Q: The target is a GDSL family lipase from Micrococcales: MSTTSRSAIGRALGGAAMRRLGGILRNQQLARRDQFEATGAQANRIVFLGDSISEFGNWDEWFPDAPVLNRGIGGETSGMVLDRLDSAIGTPLGVFLLIGTNDLTAALPEPLIVHTVGRILDGIERRAPGTPVWVQSVMPRSAKFRDELDSINGRLQTLVTERPDHIRYLDLWPALSTADGALRNEFTRDHLHLNGEGYRAWTDVLRPIVDRITSGD

The starting minibinder is: MKESISELIKQLEKLIDKGKKNPSPKTISEIVKLWQKILDTVTDDSSDDDLDKIDAIYEELMI

The two are predicted to dock like this:
Amino acid sequence: MSTTSRSAIGRALGGAAMRRLGGILRNQQLARRDQFEATGAQANRIVFLGDSISEFGNWDEWFPDAPVLNRGIGGETSGMVLDRLDSAIGTPLGVFLLIGTNDLTAALPEPLIVHTVGRILDGIERRAPGTPVWVQSVMPRSAKFRDELDSINGRLQTLVTERPDHIRYLDLWPALSTADGALRNEFTRDHLHLNGEGYRAWTDVLRPIVDRITSGD
Amino acid sequence: MKESISELIKQLEKLIDKGKKNPSPKTISEIVKLWQKILDTVTDDSSDDDLDKIDAIYEELMI
């Protein structure tokens, strides 16, 4: 299924519906954003930066011995994450970035998504030079998104290879995807968000990295 | 191409301002069509300035 065909349908349906849902979601996003501004950017934390998938992770429970910090806000695009780096990025020990699925839902073009993630990486580097960042692959959804997600993730991987060694690409698909490119049924109820077993699979991938960061390795 | 992406962005900004002050189904339809045209025109060669403006417009539409 081509990006153009699906994008046209998404754009046609998204205009009015997006405004109604966007208004409610935006108020909730701003409230959470305001709380982050009040608590401020923090030192010596492992920052989970992204959208609802990052927000809904109970990181303190999955990593009780690590200084994890949740900076996910549901519904956000890469541009919205870019706008709040001042409250997300102090002097972190490391950053797990997961963003892009809402950009896809909004039918934003791949060059824009990749550009904006590049801006996020530049913004993190400016605020916290040399800080390790794991750019995580946009997760699988239903199988019909496979080709578009393969394309976006390939470009994100290229974006990372053009940057210093402390910027890393983390491919989540072996842990989360079926052979045909869908999010595994046992990990999801809606082919977008993870259930508990989905978070377990994800955190099992992250744990060696989290352990390395917290040990000072 | 008859119009640059920068010119289309300026046209869209005007339509958005009009729609904020006096929303109508016609104005919303024109916004959606021009937005779709802008997104379809984006390429790897699009300037960083144009891309930044497009993202700013998307965020404005979501407010």

A: All structures and changes in binding here are computed, not measured.

Q: What does V32E do? Binder Val32, in helix 2, has no lasting contact with the target.

A: It is predicted to improve binding and is kept. Glu32 only grazes target Ala12, Leu13 and Arg19, but its negative charge probably suits the arginine.

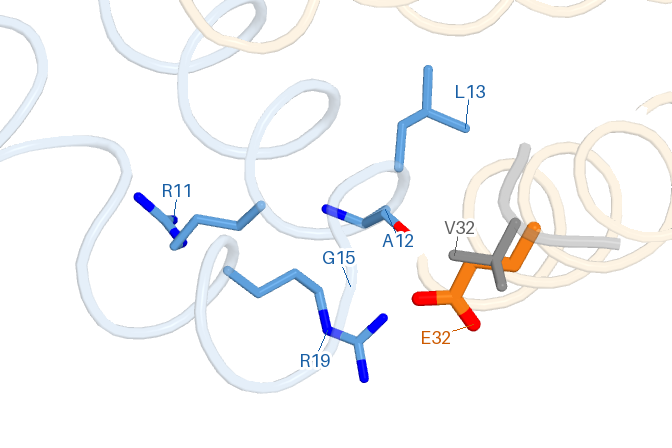
V32E near target Ala12, Leu13 and Arg19, with the old side chain gray, the new one orange and target residues blue. These views use one predicted model apiece and draw its polar contacts as dashes; a bond that most other predictions lack is treated as absent in the text.

Q: And W35F/D55N? Binder Trp35 rests on target Leu13, while Asp55, in helix 3, brushes target Gly79, Leu112 and Thr116.

A: The pair comes out ahead in the prediction and carries forward. Asn55 hydrogen-bonds to target Thr116, Phe35 skims target Arg20, and binder Ile28 takes over the Leu13 contact. A neutral amide may suit this partly nonpolar patch, though neither substitution is isolated.

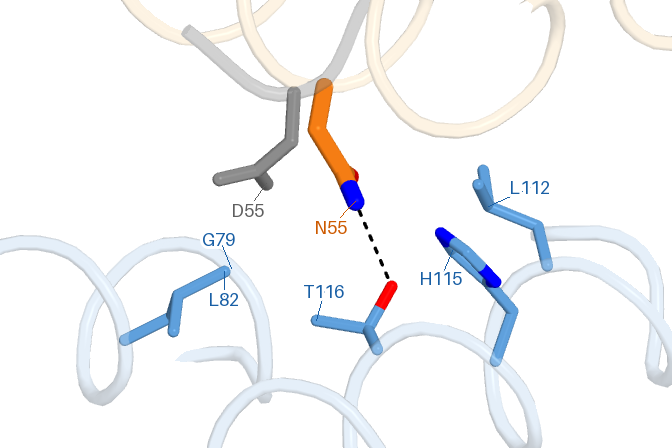
D55N beside target Gly79, Leu112 and Thr116.

Q: What about L39Y/V42P/I63Y? Binder Leu39 lies against target Leu108 and Pro109, Val42 against target Pro109 and Pro111, and Ile63 grazes the target's N-terminal stretch.

A: Predicted affinity falls sharply, and the variant is dropped. It cannot be placed reliably on the target, so there are no contacts to explain why.

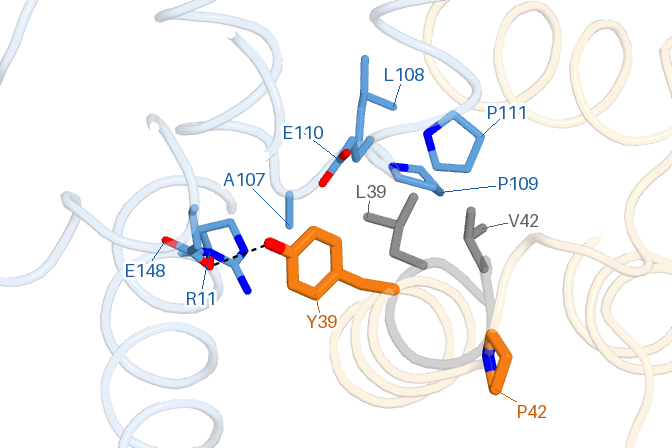
L39Y/V42P around target Leu108, Pro109 and Pro111.

Q: How does I28R/D48A fare? Ile28, in binder helix 2, touches target Leu13, and Asp48, in helix 3, touches target His115.

A: It scores above the best design so far and replaces it. Arg28 lightly meets target Arg19, and Ala48 target His115 and Arg119. The binder shifts, bringing its Tyr58 onto target Thr77 and Ala106 and its Glu59 onto target Met80, so the benefit may be indirect.

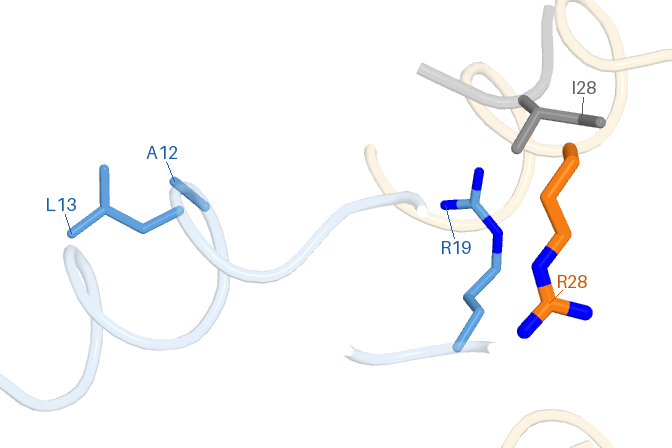
I28R near target Ala12, Leu13 and Arg19.

Q: And S4T, at a binder loop position off the interface?

A: The prediction is essentially unchanged, so Ser4 stays. Threonine does not engage the target either.

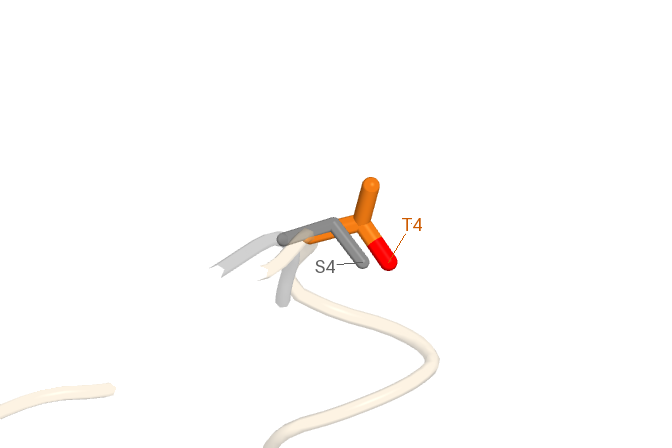
S4T, with no target residue close enough to draw.

Q: What of E32Q/Y58L? Binder Glu32 now forms a salt bridge with target Arg19, and Tyr58, in helix 3, covers target Thr77, Met80, Ala106 and Leu108.

A: This is expected to hurt and is set aside. In a shifted pose, Gln32 merely brushes target Arg6, and Leu58 retains only Leu108. Losing either the charge pair or the broad ring could be responsible.

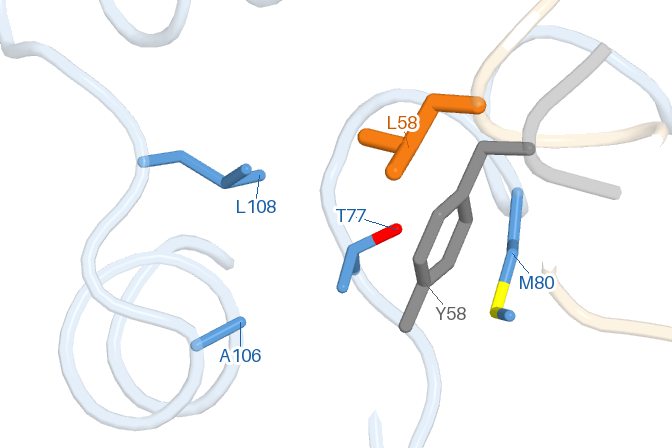
Y58L among target Thr77, Met80, Ala106 and Leu108.

Q: And R28W, where binder Arg28 just reaches target Arg19?

A: It comes out behind in the prediction, so Arg28 remains. Trp28 lies against target Leu13 and Arg19, added contact that does not explain the decline.

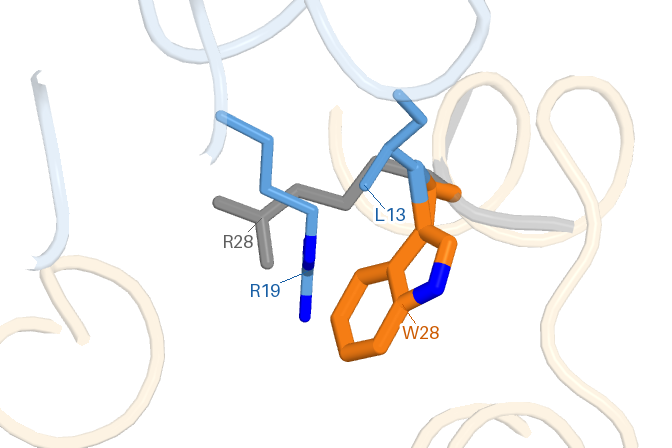
R28W by target Leu13 and Arg19, with the old binder laid onto the new pose.

Q: What about T27L/L61M, in binder helices 2 and 3? Neither original residue engages the target.

A: The variant scores about level and is not kept. Both new side chains remain off the interface, which probably explains it.

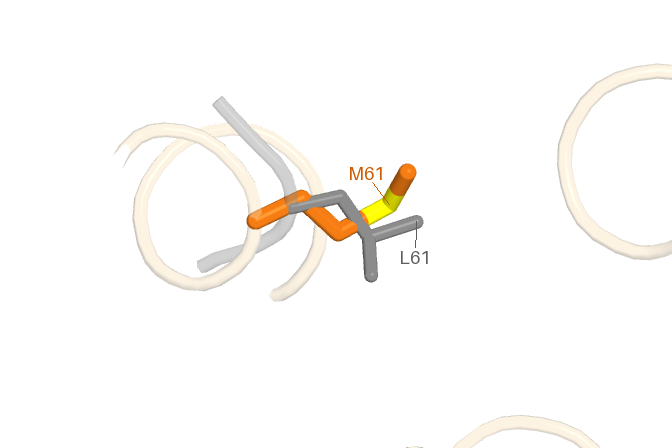
L61M, with no target residue within drawing range.

Q: How about E7Q/Y58H? Glu7, in binder helix 1, has no target partner, while Tyr58 still spans target Thr77, Met80, Ala106 and Leu108.

A: Predicted binding hardly moves, and neither is adopted. Gln7 stays unpartnered, His58 touches target Arg19 and Leu108, and binder Arg28 nears the similarly charged target Arg20. A smaller ring may be enough at position 58.

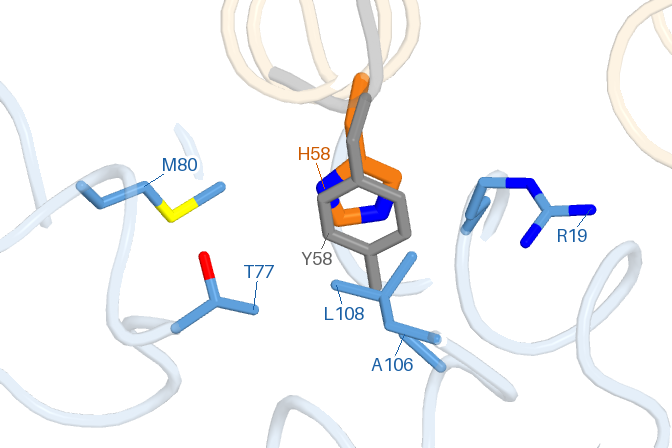
Y58H with target Arg19, Thr77, Met80, Ala106 and Leu108.

Q: And L61M alone, given that binder Leu61 makes no stable contact?

A: It roughly ties with the best design so far, which stands. Met61 makes none either. Binder Tyr58 loses target Ala106 and Leu108 while Met62 gains target Gly23, possibly an even trade.

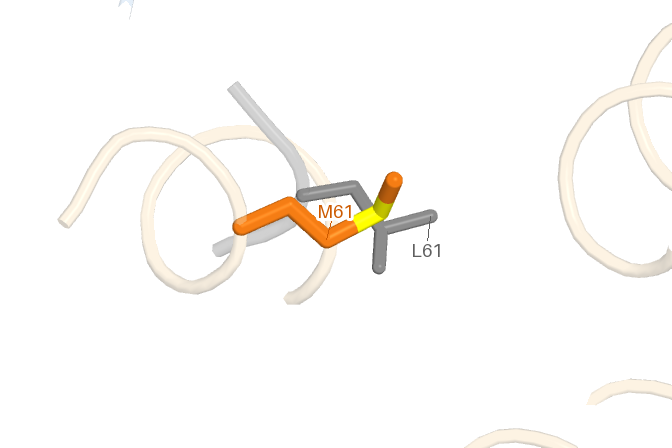
L61M alone, with no target residue near enough to show.

Q: What does L39F/M62W do? Binder Leu39 sits on target Leu108 and Pro109, and Met62, in the binder's tail, on target Met80.

A: It is predicted to impair binding severely and is discarded. Phe39 keeps the same partners, while Trp62 adds target Arg11, Ala12 and Arg26 and a hydrogen bond to Gln29. However, the binder moves, and its Tyr58 leaves target Thr77, Met80 and Ala106. The extra bulk may force a poorer fit.

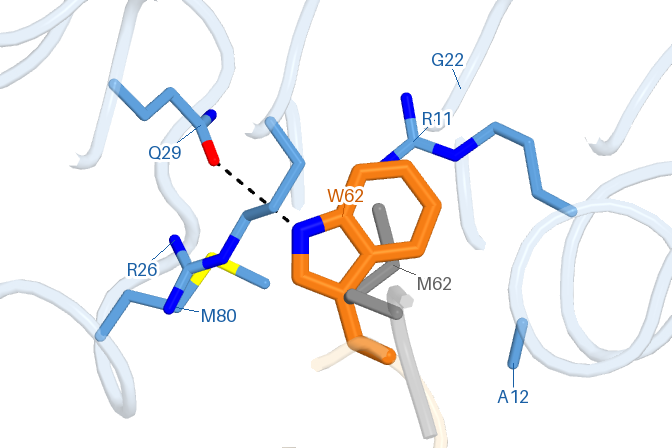
M62W among target Arg11, Ala12, Arg26, Gln29 and Met80.

Q: And E32K/L51I/E59D? Binder Glu32 pairs with target Arg19. In helix 3, Leu51 touches target Leu112 and His115, and Glu59 pairs with target Arg26 beside Met80 and Asp83.

A: This scores far below the best design so far and is rejected. The pose changes and Lys32 loses contact. Ile51 keeps its partners, while Asp59 retains the salt bridge but loses its packing. A positive charge near Arg19 and a shorter reach at position 59 are both plausible costs.

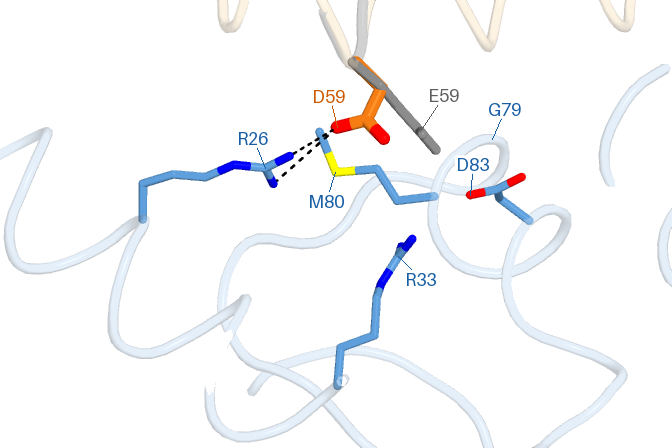
E59D near target Arg26, Met80 and Asp83.

Q: What about R28W/M62H, where binder Arg28 grazes target Arg19 and Met62 rests on target Met80?

A: Predicted affinity falls, so both are left out. The binder shifts, with Trp28 on target Ile9, Leu13 and Arg19, and His62 on Met80. R28W also falls behind alone, so histidine need not be at fault.

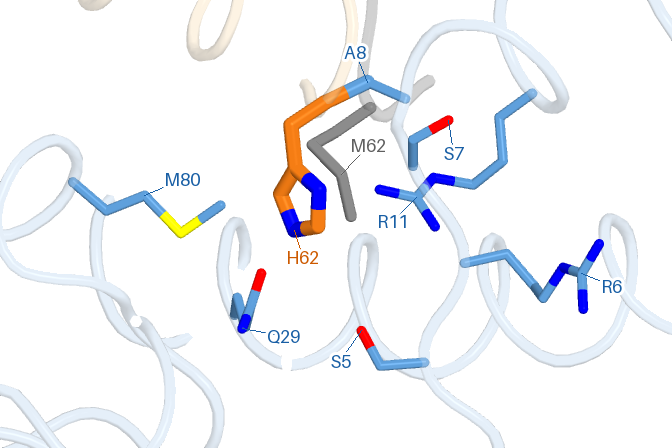
M62H with target Arg11, Gln29 and Met80.

Q: How does E32R/V42H/I54L do? Binder Glu32 pairs with target Arg19, Val42 sits on target Pro109 and Pro111, and Ile54 skims target Leu112.

A: It is expected to hurt badly and is dropped. No dependable pose emerges, so repulsion between binder Arg32 and target Arg19 is only a guess.

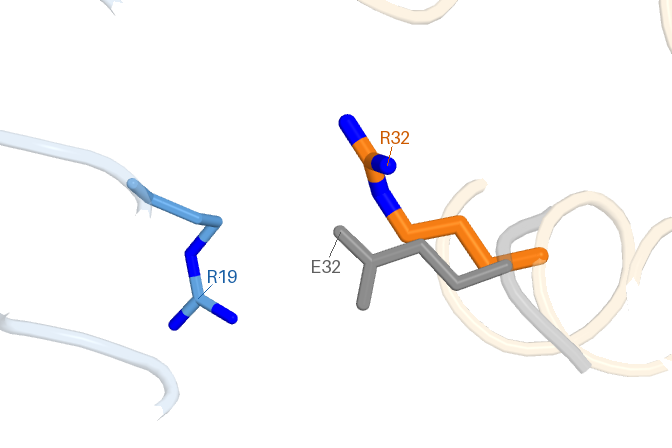
E32R beside target Arg19.

Q: And R28K, at that light contact with target Arg19?

A: It makes little predicted difference, and Arg28 stays. Lys28 has no persistent partner, suggesting that the arginine's contact contributes little.

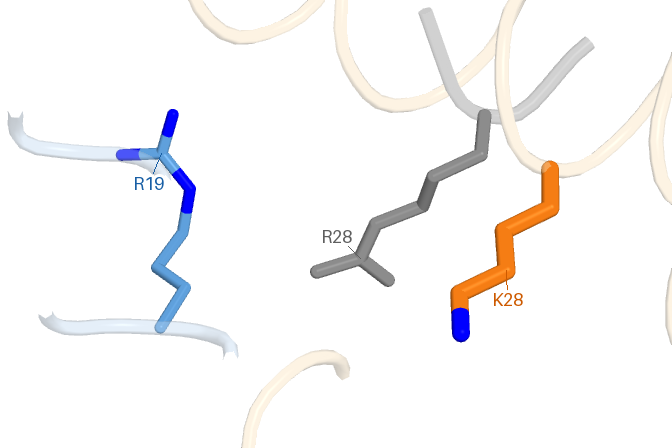
R28K near target Arg19.

Q: What of K33D/L61M/M62F? Binder Lys33, in helix 2, and Leu61 are off the interface, and Met62 touches target Met80.

A: Predicted affinity rises, and all three are kept. Phe62 nestles against target Gly22, Gly23, Arg26 and Met80, plausibly because glycines leave room for a flat ring on the helix. Asp33 and Met61 make no lasting contact. L61M alone is neutral, but Asp33 could help through longer-range attraction to the target's arginines.

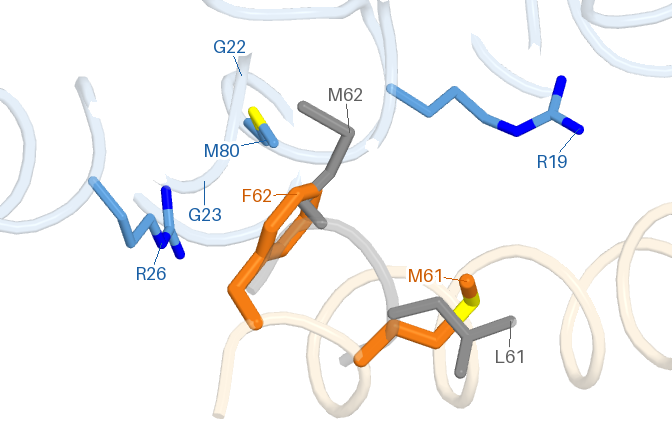
L61M/M62F by target Gly22, Gly23, Arg26 and Met80.

Q: And S29E/V42I/D44R? Binder Ser29 brushes target Arg20. In the loop after helix 2, Val42 touches target Pro109 and Pro111, and Asp44 forms a salt bridge with target Arg155.

A: The variant comes out behind in the prediction and is not retained. Glu29 has no partner, and Ile42 adds target Leu112. Arg44 pairs with target Glu110 and hydrogen-bonds to Ser151, but lies against Arg155, where repulsion may outweigh those gains.

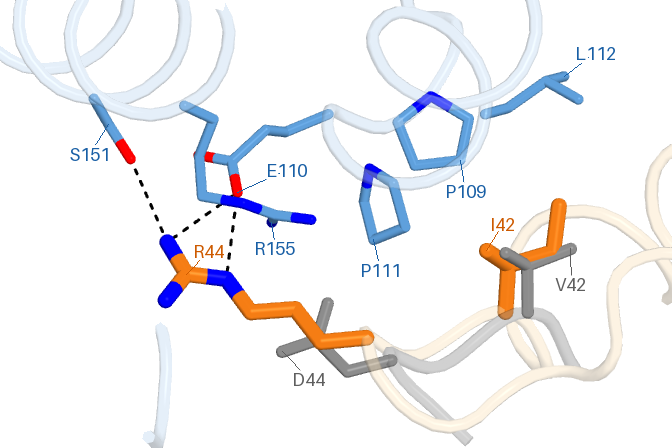
V42I/D44R among target Pro109, Glu110, Pro111, Ser151 and Arg155.

Q: What does L51I/D52M do? Binder Leu51 rests on target Leu112 and His115, while Asp52 hydrogen-bonds to that histidine and pairs with target Arg119.

A: Predicted binding drops steeply, and the pair is discarded. Ile51 adds target Thr116, and Met52 touches target Leu82 and Arg119 but forms neither polar link. The binder shifts, separating its Glu32 from target Arg19. Losing the aspartate is a likely cause, though both variants containing L51I fare very poorly.

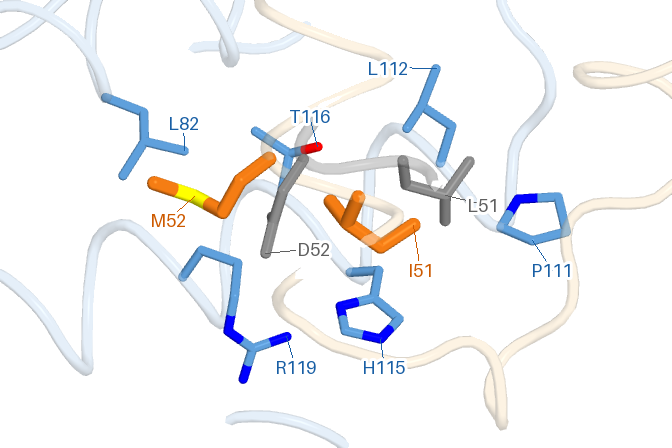
L51I/D52M beside target Leu82, Leu112, His115, Thr116 and Arg119.

Q: Which design is best overall?

A: The one carrying I28R/V32E/K33D/W35F/D48A/D55N/L61M/M62F, which scores far above the start and has a confidently predicted interface: MKESISELIKQLEKLIDKGKKNPSPKTRSEIEDLFQKILDTVTDDSSADDLDKINAIYEEMFI

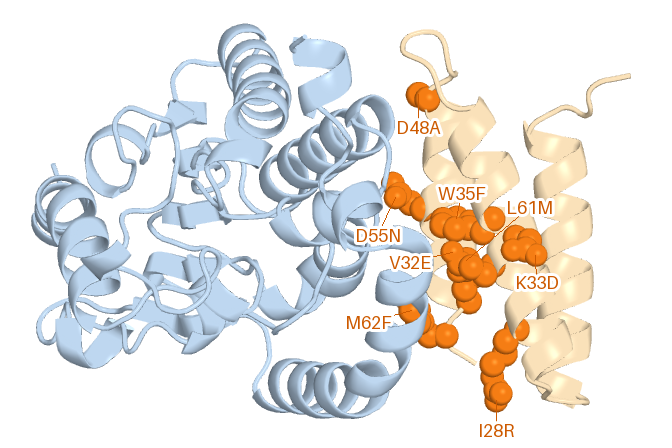
The final complex, with the target pale blue, the binder pale orange and substituted side chains as orange spheres.

Q: What does this target want from a binder?

A: The predictions favor acidic side chains facing its arginines: binder Glu32, Asp44, Asp52 and Glu59 pair with target Arg19, Arg155, Arg119 and Arg26, respectively. Only Glu32 is supported by a lone substitution.

They also favor nonpolar packing, with binder Phe35, Leu39, Val42, Leu51 and Ile54 along the target stretch from Leu108 to His115. An amide at binder position 55 appears to suit target Thr116, a ring at 58 seems useful, and phenylalanine at 62 fits over target Gly22 and Gly23.

They disfavor tryptophan at binder position 28, along with combinations that put positive charge at 32 or 44, remove the acid at 52, or place an aromatic ring at 39. Extra contacts alone do not ensure better predicted binding.